Reshaping a minibinder against MoaE

The surface this binder covers is a patch of strands, helices and loops on MoaE, a molybdenum cofactor biosynthesis protein from Actinomycetota. It offers a mix of aromatic rings, charged side chains and exposed backbone. Every structure and outcome described here is computed rather than measured.

The target sequence is: MSDLRCLLVLAPPESGDTWLGLSPDPLPSSEVADWVVLPGCGAVVQFSGTARDHSVDRPGVDRLEYEAYDEVVEPRLDAIASEMRRRWDDLGRIAVLHRVGRVAVGDPAVVVAVSAPHRDAAFEAARFAIDTLKTTVPIWKRERWQGGESWGLEPQHIDAVPSASTTVGSRPSWQEAAR

The starting binder, with 70 residues and three helices, is: QELDLDNLSEEEFQELYEFLKQQVKKFKKEGSLTFKKAFRELLKFIKKKYPDASKEEVIDLANEVMKKMF

Here is the predicted structure of the unmutated complex.
């Protein structure tokens, strides 16, 4: 095996029905859509999380940069796929792929695809996968534009915590446990 | 010393948040900030504060603190 092949193109697994991973290269959305199709599955759902051209405070975003804590990402993606198959016992194929590095506006940062016999399981499992990925997998993004970047470090996250009793005004934040 | 993620106090969480905030400020000043670097420092701090916590508990807590900041 040559170390030159460390420039890996993210490829479907040689065997099995679960395709998970991180890639510094553009995600193979079309290949995923084809790969996930099975004769016994009448439904495919594919979700792409794409880079947008703005944030709350920054119109003109032109790319995102993603970092991941590589050491735990694949085991956590594995856990997500395992939980998906436990909750929906008739899923066909599962793909959960995330980009690292630079992502141009409009390009997918994440692709989730699920096949199942019928659409309800496919939609439900795909939704679960993306929601759980975003809450449990240590992947972070920076937004970039000409001349700047944002790490999401705005002090207002800290200084603007509304009080729980007067959220319309200034209630103490501990009473905001109602979500 | 014992980590209970379901009952972590607001004060305990805020301490972790303030630690992370200080590390981020430091790394930004040095021009060396990455998410990975900040996360590693937070993991070390949590492991020191809660030495009996499992690896998964430490990672889960660090991830929650990172989500609050970023």
């Amino acid at each position: 095996m040559s170390d030159l092949r460390c420039l890996l193109v993210l490829a479907p697994p040689e065997s099995g029905d679960t395709w998970l991973g991180l890639s510094p290269d553009p995600l193979p959305s079309s290949e995923v859509a084809d790969w996930v199709v099975l004769p016994g599955c009448g439904a495919v759902v594919q979700f792409s999380g794409t880079a947008r051209d703005h944030s709350v405070d920054r119109p003109g975003v032109d790319r995102l940069e993603y970092e991941a804590y590589d050491e735990v990402v694949e085991p956590r993606l594995d856990a997500i796929a395992s939980e998906m198959r436990r909750r929906w016992d008739d899923l066909g194929r599962i793909a959960v792929l995330h980009r690292v590095g630079r992502v141009a506006v409009g390009d997918p940062a994440v692709v989730v695809a699920v096949s199942a016999p019928h659409r309800d399981a496919a939609f439900e499992a795909a939704r679960f996968a993306i929601d759980t990925l975003k809450t449990t997998v240590p992947i972070w993004k920076r937004e970039r534009w000409q001349g700047g970047e944002s790490w999401g470090l705005e002090p207002q996250h800290i200084d603007a915590v509304p009080s729980a009793s007067t959220t319309v005004g200034s209630r103490p934040s501990w009473q905001e446990a109602a979500r | 010393q014992e980590l209970d993620l379901d009952n972590l106090s607001e004060e305990e969480f805020q301490e972790l948040y303030e630690f992370l905030k200080q590390q981020v400020k430091k790394f930004k000043k040095e021009g060396s900030l990455t998410f990975k670097k900040a996360f590693r420092e937070l993991l070390k701090f949590i492991k020191k504060k809660y030495p009996d916590a499992s690896k998964e508990e430490v990672i889960d807590l660090a991830n929650e603190v990172m989500k609050k900041m970023f």

Each design makes replacements in the template, meaning the best binder so far, and is compared with it.

The predicted affinity conferred by Tyr17Phe and Lys21Arg exceeds that of the starting template. Both positions lie in helix 1, and both trade contact with target Ile158 for His157 as the binder shifts. A phenyl ring and a flat guanidinium group may suit the histidine ring, though neither replacement is tested alone. Both are carried forward.

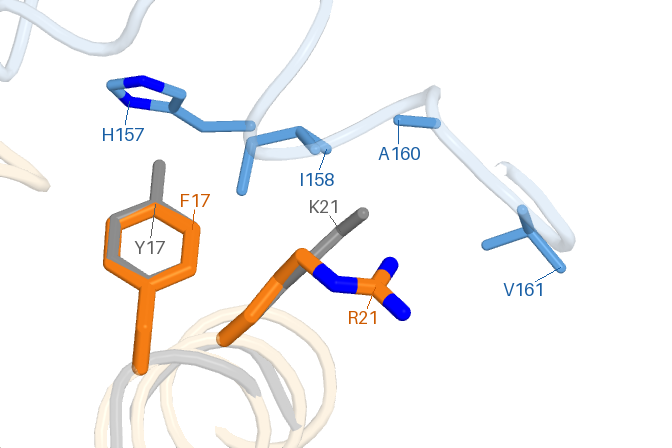
Lys21Arg and Tyr17Phe near target His157 and Ile158, with the old binder laid onto the new pose, old side chains gray, new ones orange and target residues blue. Throughout, dashed lines are the polar contacts of just the one model drawn; a bond that most other predictions lack is treated as absent in the text.

The Lys36Trp, Met69His and Phe70Ile variant is predicted to leave the binder far less able to bind. In the template, Lys36 in helix 2 makes a backbone hydrogen bond to target Glu67, while Met69 and Phe70, at the chain's end, rest against target Leu153. The variant cannot be placed reliably, so there are no new contacts to explain the loss.

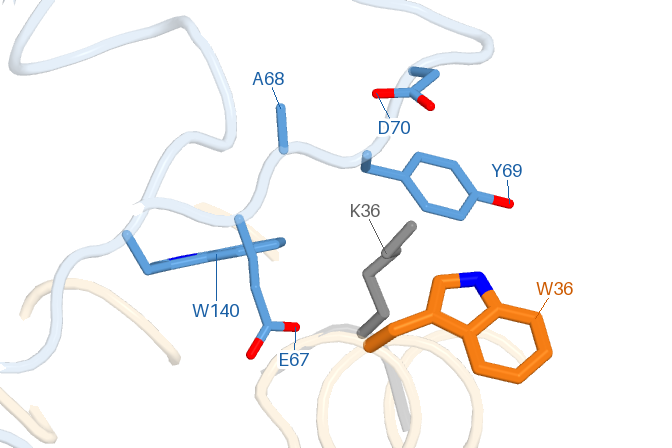
Lys36Trp, laid onto the earlier pose, near target Glu67, Ala68 and Asp70.

With Gln1Gly, Phe13Trp and Phe35Leu applied, modelled binding is reduced. Binder positions 1 and 13 have no lasting contact before or after. In helix 2, the smaller Leu35 keeps target Glu67, Trp140 and Trp151 but gives up Lys141 and Arg142. The binder also shifts, gaining and losing contacts elsewhere, so the leucine cannot be singled out. The template stands.

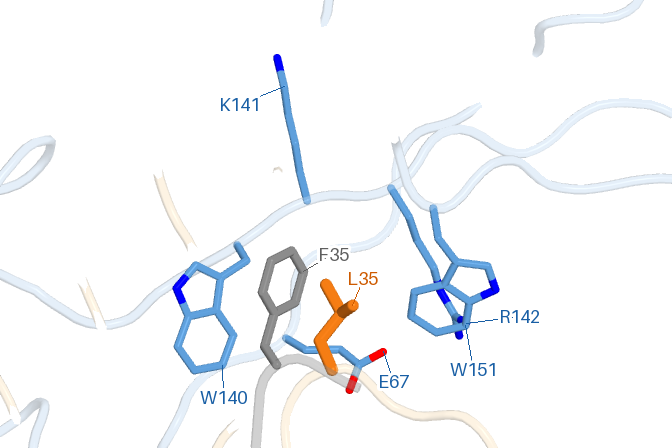
Phe35Leu among target Glu67, Trp140, Lys141, Arg142 and Trp151.

Set against the template, Thr34Val, Ile59Trp and Asn63Tyr give much weaker predicted binding. Val34, in a loop, engages target Glu67 and Trp151, and Trp59 in helix 3 extends to target Tyr69 and Pro138. Tyr63 exchanges the asparagine's hydrogen bonds to the target backbone at Thr135 and Thr136 for a bond at Val137. The bulky rings may push the binder out of its seat, which would explain why new contacts bring no benefit.

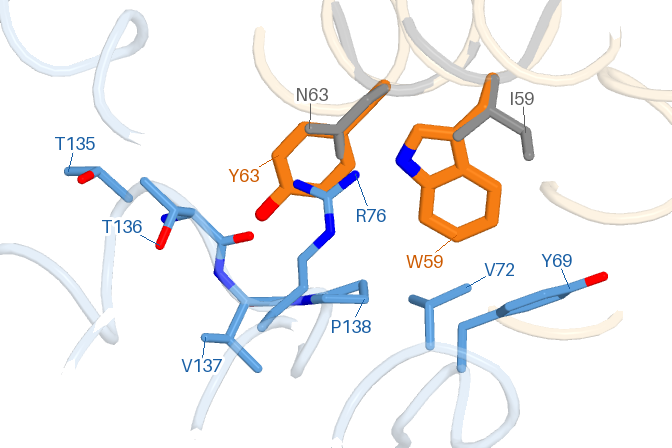
Asn63Tyr and Ile59Trp near target Tyr69, Thr136 and Pro138, with the old binder laid onto the new pose.

Computed binding strength for the Phe35Leu, Leu43Met and Glu64Ala variant is higher than for the template. Leu35 touches target Glu67, Trp140 and Arg142, Met43 in helix 2 keeps the contact with target Tyr69, and Ala64 in helix 3 stays against target Trp174. As the binder shifts, helix 1 leaves target His157, Lys36 gains a salt bridge to target Asp70, and Asn63 and Lys67 engage target Trp140. Since Phe35Leu also appears in a losing design, the gain may come from a flexible methionine or from removing a charge beside a tryptophan. All three replacements join the template.

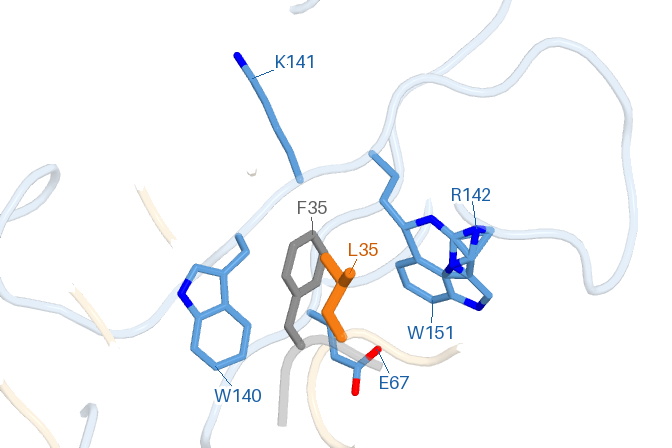
Phe35Leu beside target Glu67, Trp140 and Arg142.

The predicted affinity conferred by Val24Met and Arg40Ile roughly equals the template's. Met24 in helix 1 reaches target Trp151 and Leu153, where valine has no consistent partner. Ile40 in helix 2 meets target Tyr69 but forfeits the arginine's salt bridge to target Glu71. Gain and loss may cancel, and neither replacement is kept.

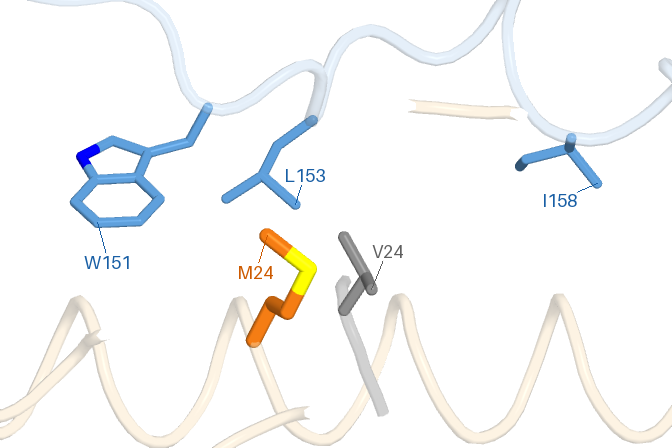
Val24Met near target Trp151, Leu153 and Ile158.

The Leu35Val, Phe39Val and Met69Ile variant is expected to be far less able to bind. Val35 loses target Arg142, and Val39 loses target Tyr69, although Ile69 picks up target Leu153. Shortening neighbouring side chains on helix 2 probably leaves the middle of the interface underfilled.

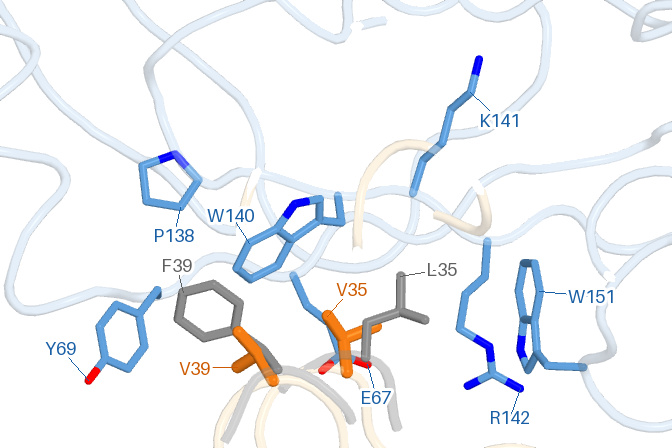
Leu35Val and Phe39Val near target Tyr69, Trp140 and Arg142.

With Met43Trp and Met66Trp applied, predicted binding is greatly reduced. The template's methionines, in helices 2 and 3, lie against target Tyr69 and Trp140 respectively. Rigid indoles may not fit where these flexible chains do, but no trustworthy arrangement of the complex emerges to confirm it.

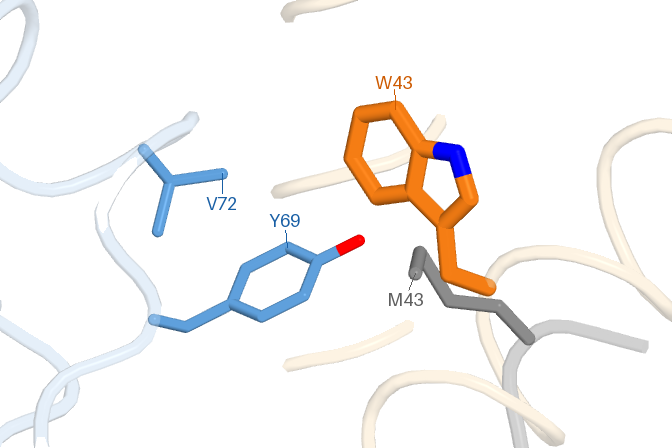
Met43Trp with target Tyr69 and Val72.

Compared with the template, Phe39Ile and Ala64Val give far weaker modelled binding. The template's Phe39 spans target Tyr69 and Trp140, and its Ala64 sits against target Trp174. Both new side chains branch close to the backbone, which may suit neither the helices nor these flat rings, though the variant's placement is too uncertain to tell.

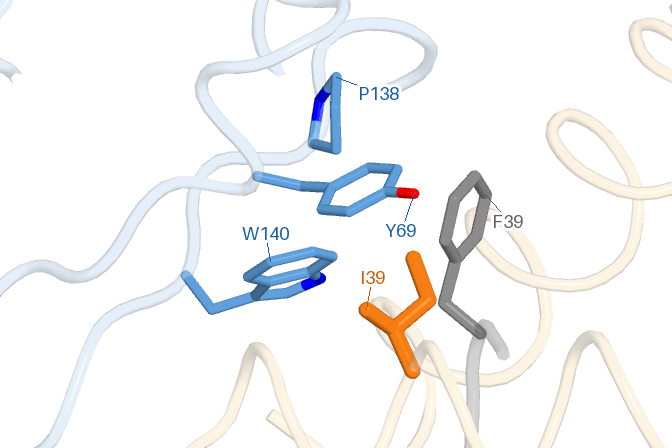
Phe39Ile with target Tyr69, Pro138 and Trp140.

Predicted binding strength for the Leu5Glu and Phe13Trp variant is lower than for the template. There, Leu5 in the opening loop and Phe13 in helix 1 both touch target Trp174, and Leu5 makes a backbone hydrogen bond to target Gln175. Glu5 bonds to target Ser170 instead, while Trp13 only grazes target Thr167. Losing nonpolar cover on the target's tryptophan is a plausible cost.

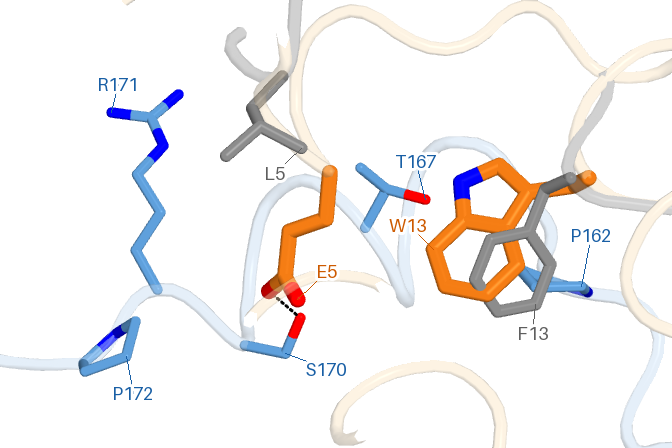
Leu5Glu and Phe13Trp near target Thr167 and Ser170, with the old binder laid onto the new pose.

The computed affinity conferred by Leu35Ile and Phe39Asp trails the template's by a wide margin. Both original side chains lean on target Trp140, and the variant finds no dependable position on the target. Putting a carboxylate between aromatic rings is likely to be costly, because it must shed water with little compensation.

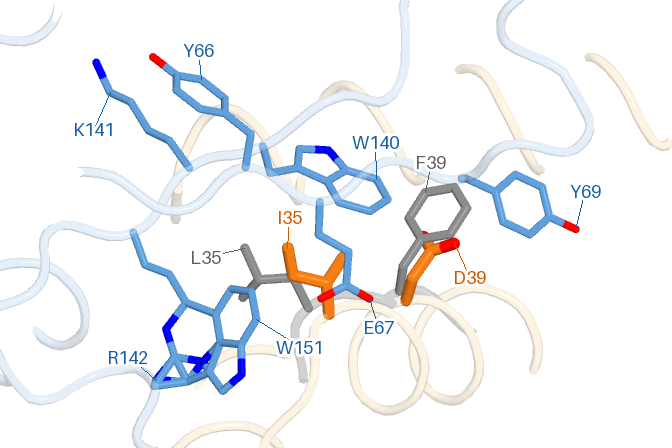
Leu35Ile and Phe39Asp, laid onto the earlier pose, near target Glu67, Tyr69 and Trp140.

The Leu5Lys, Leu33Tyr and Asp60Ala variant is predicted to leave the binder much less able to bind. Lys5 still touches target Trp174 but loses the bond to Gln175, and Tyr33, in a loop, keeps the leucine's contact with target Trp151. Ala60 in helix 3 cannot form the aspartate's salt bridge to target Arg76. The lost polar links may account for much of the drop.

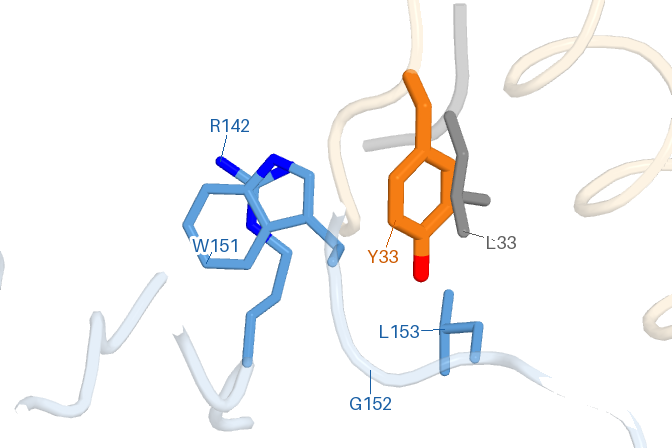
Leu33Tyr near target Arg142, Trp151 and Leu153.

With Leu35Asn and Phe39Met applied, binding is expected to fall sharply. Met39 retains target Tyr69 and Trp140, while Asn35 trades target Arg142 for Trp151 and adds a backbone hydrogen bond to target Glu67. These local contacts explain little. Farther off, the binder's Asn63 moves its hydrogen bonding from target Thr135 and Trp140 to Thr136, and Phe70 loses its backbone bond with target Lys141, suggesting that the disturbance spreads.

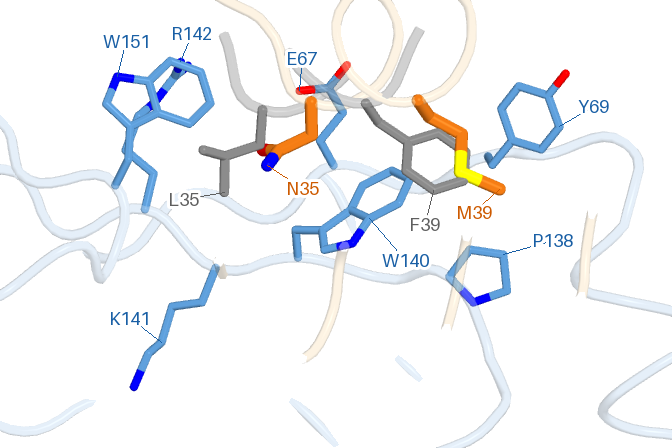
Leu35Asn and Phe39Met among target Glu67, Tyr69, Trp140 and Trp151.

Relative to the template, Lys36Asn, Asp60Gln and Asn63Tyr give much weaker predicted binding. The first two remove the charges that pair with target Asp70 and Arg76. The third puts a large ring where a small amide bonds to target Thr135 and Trp140. Any of these could matter, and the variant's own contacts cannot be assigned with confidence.

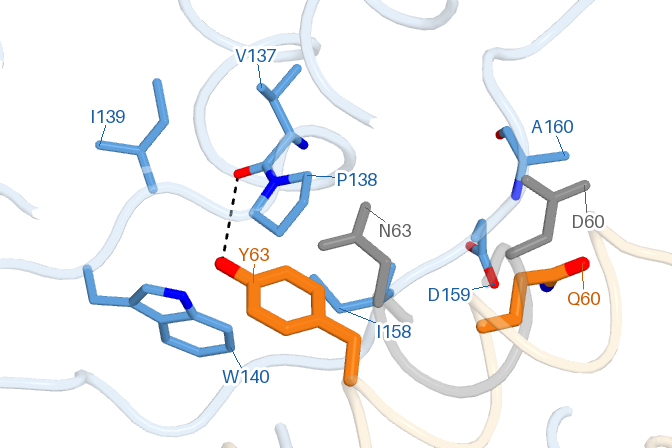
Asn63Tyr and Asp60Gln with target Val137, Pro138, Trp140 and Ile158.

Modelled binding strength for the Leu5Val, Glu56Asp and Phe70Ile variant is lower than for the template. Val5 lets go of target Trp174 and Gln175, whereas Asp56 in helix 3 preserves the salt bridge to target Arg76. Ile70 keeps target Trp140 but loses Arg142 and the backbone bond with Lys141. The binder's two ends therefore seem the likelier causes.

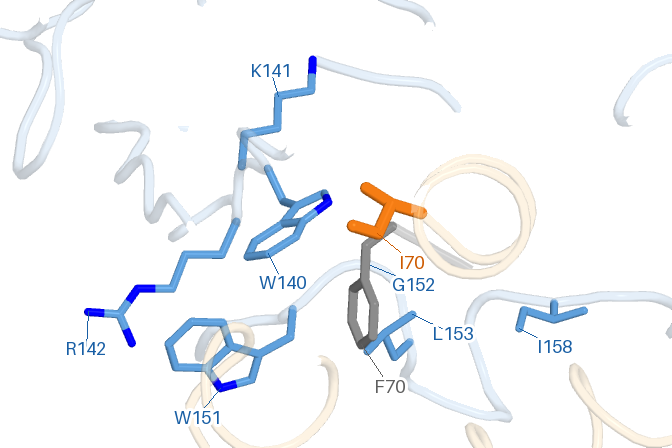
Phe70Ile near target Trp140, Lys141 and Arg142.

The predicted affinity conferred by Phe39Trp and Met69Leu falls far short of the template's. Trp39 keeps target Tyr69 and Trp140 and adds Pro138, and Leu69 settles against target Leu153 and Ile158 where methionine makes only glancing contact. The binder's Phe70 loses target Arg142, but the contacts hardly explain so large a drop. The bigger ring may strain the fit.

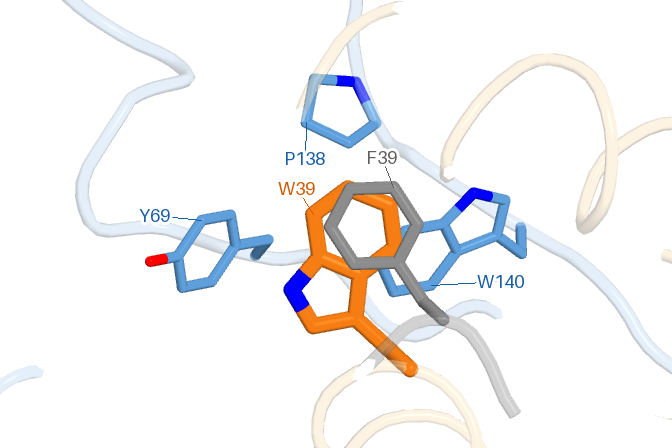
Phe39Trp beside target Tyr69, Pro138 and Trp140.

The best design overall carries Tyr17Phe, Lys21Arg, Phe35Leu, Leu43Met and Glu64Ala. It is predicted to bind better than the starting binder, and its interface is modelled with confidence.

Its sequence is: QELDLDNLSEEEFQELFEFLRQQVKKFKKEGSLTLKKAFRELMKFIKKKYPDASKEEVIDLANAVMKKMF

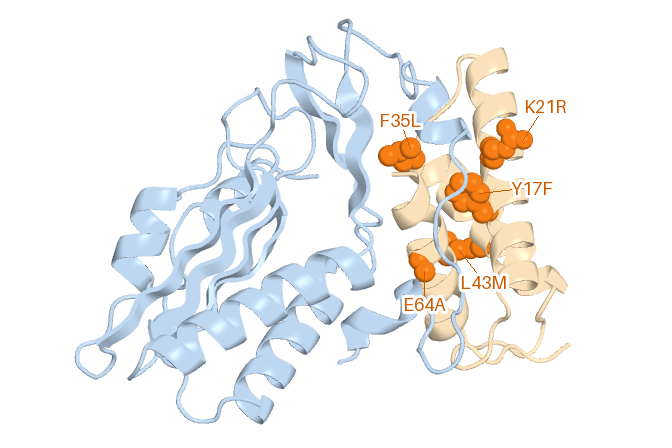
The whole final complex, with the target pale blue, the binder pale orange and side chains that differ from the start as orange spheres.

The predictions favor a closely fitted nonpolar centre over target Tyr69 and Trp140, built from the binder's Leu35, Phe39, Met43 and Met66. Phenylalanine seems the best match at position 39: every design with a smaller, larger or charged residue there fares far worse, although each carries other changes too. Around target Trp174, the favored binder places Leu5, Leu8, Phe13 and a small Ala64, while its Phe70 lies along the target strand from Trp140 to Arg142.

At the rim, the predictions favor complementary charge and compact hydrogen bonding: Lys36 facing target Asp70, acidic residues at binder positions 56 and 60 facing target Arg76, and Asn63 bonding to the target's Thr135 backbone and Trp140. They discourage removing those charges, shortening or charging Leu5, and crowding the interface with tryptophan or tyrosine, even where the larger ring touches more of the target.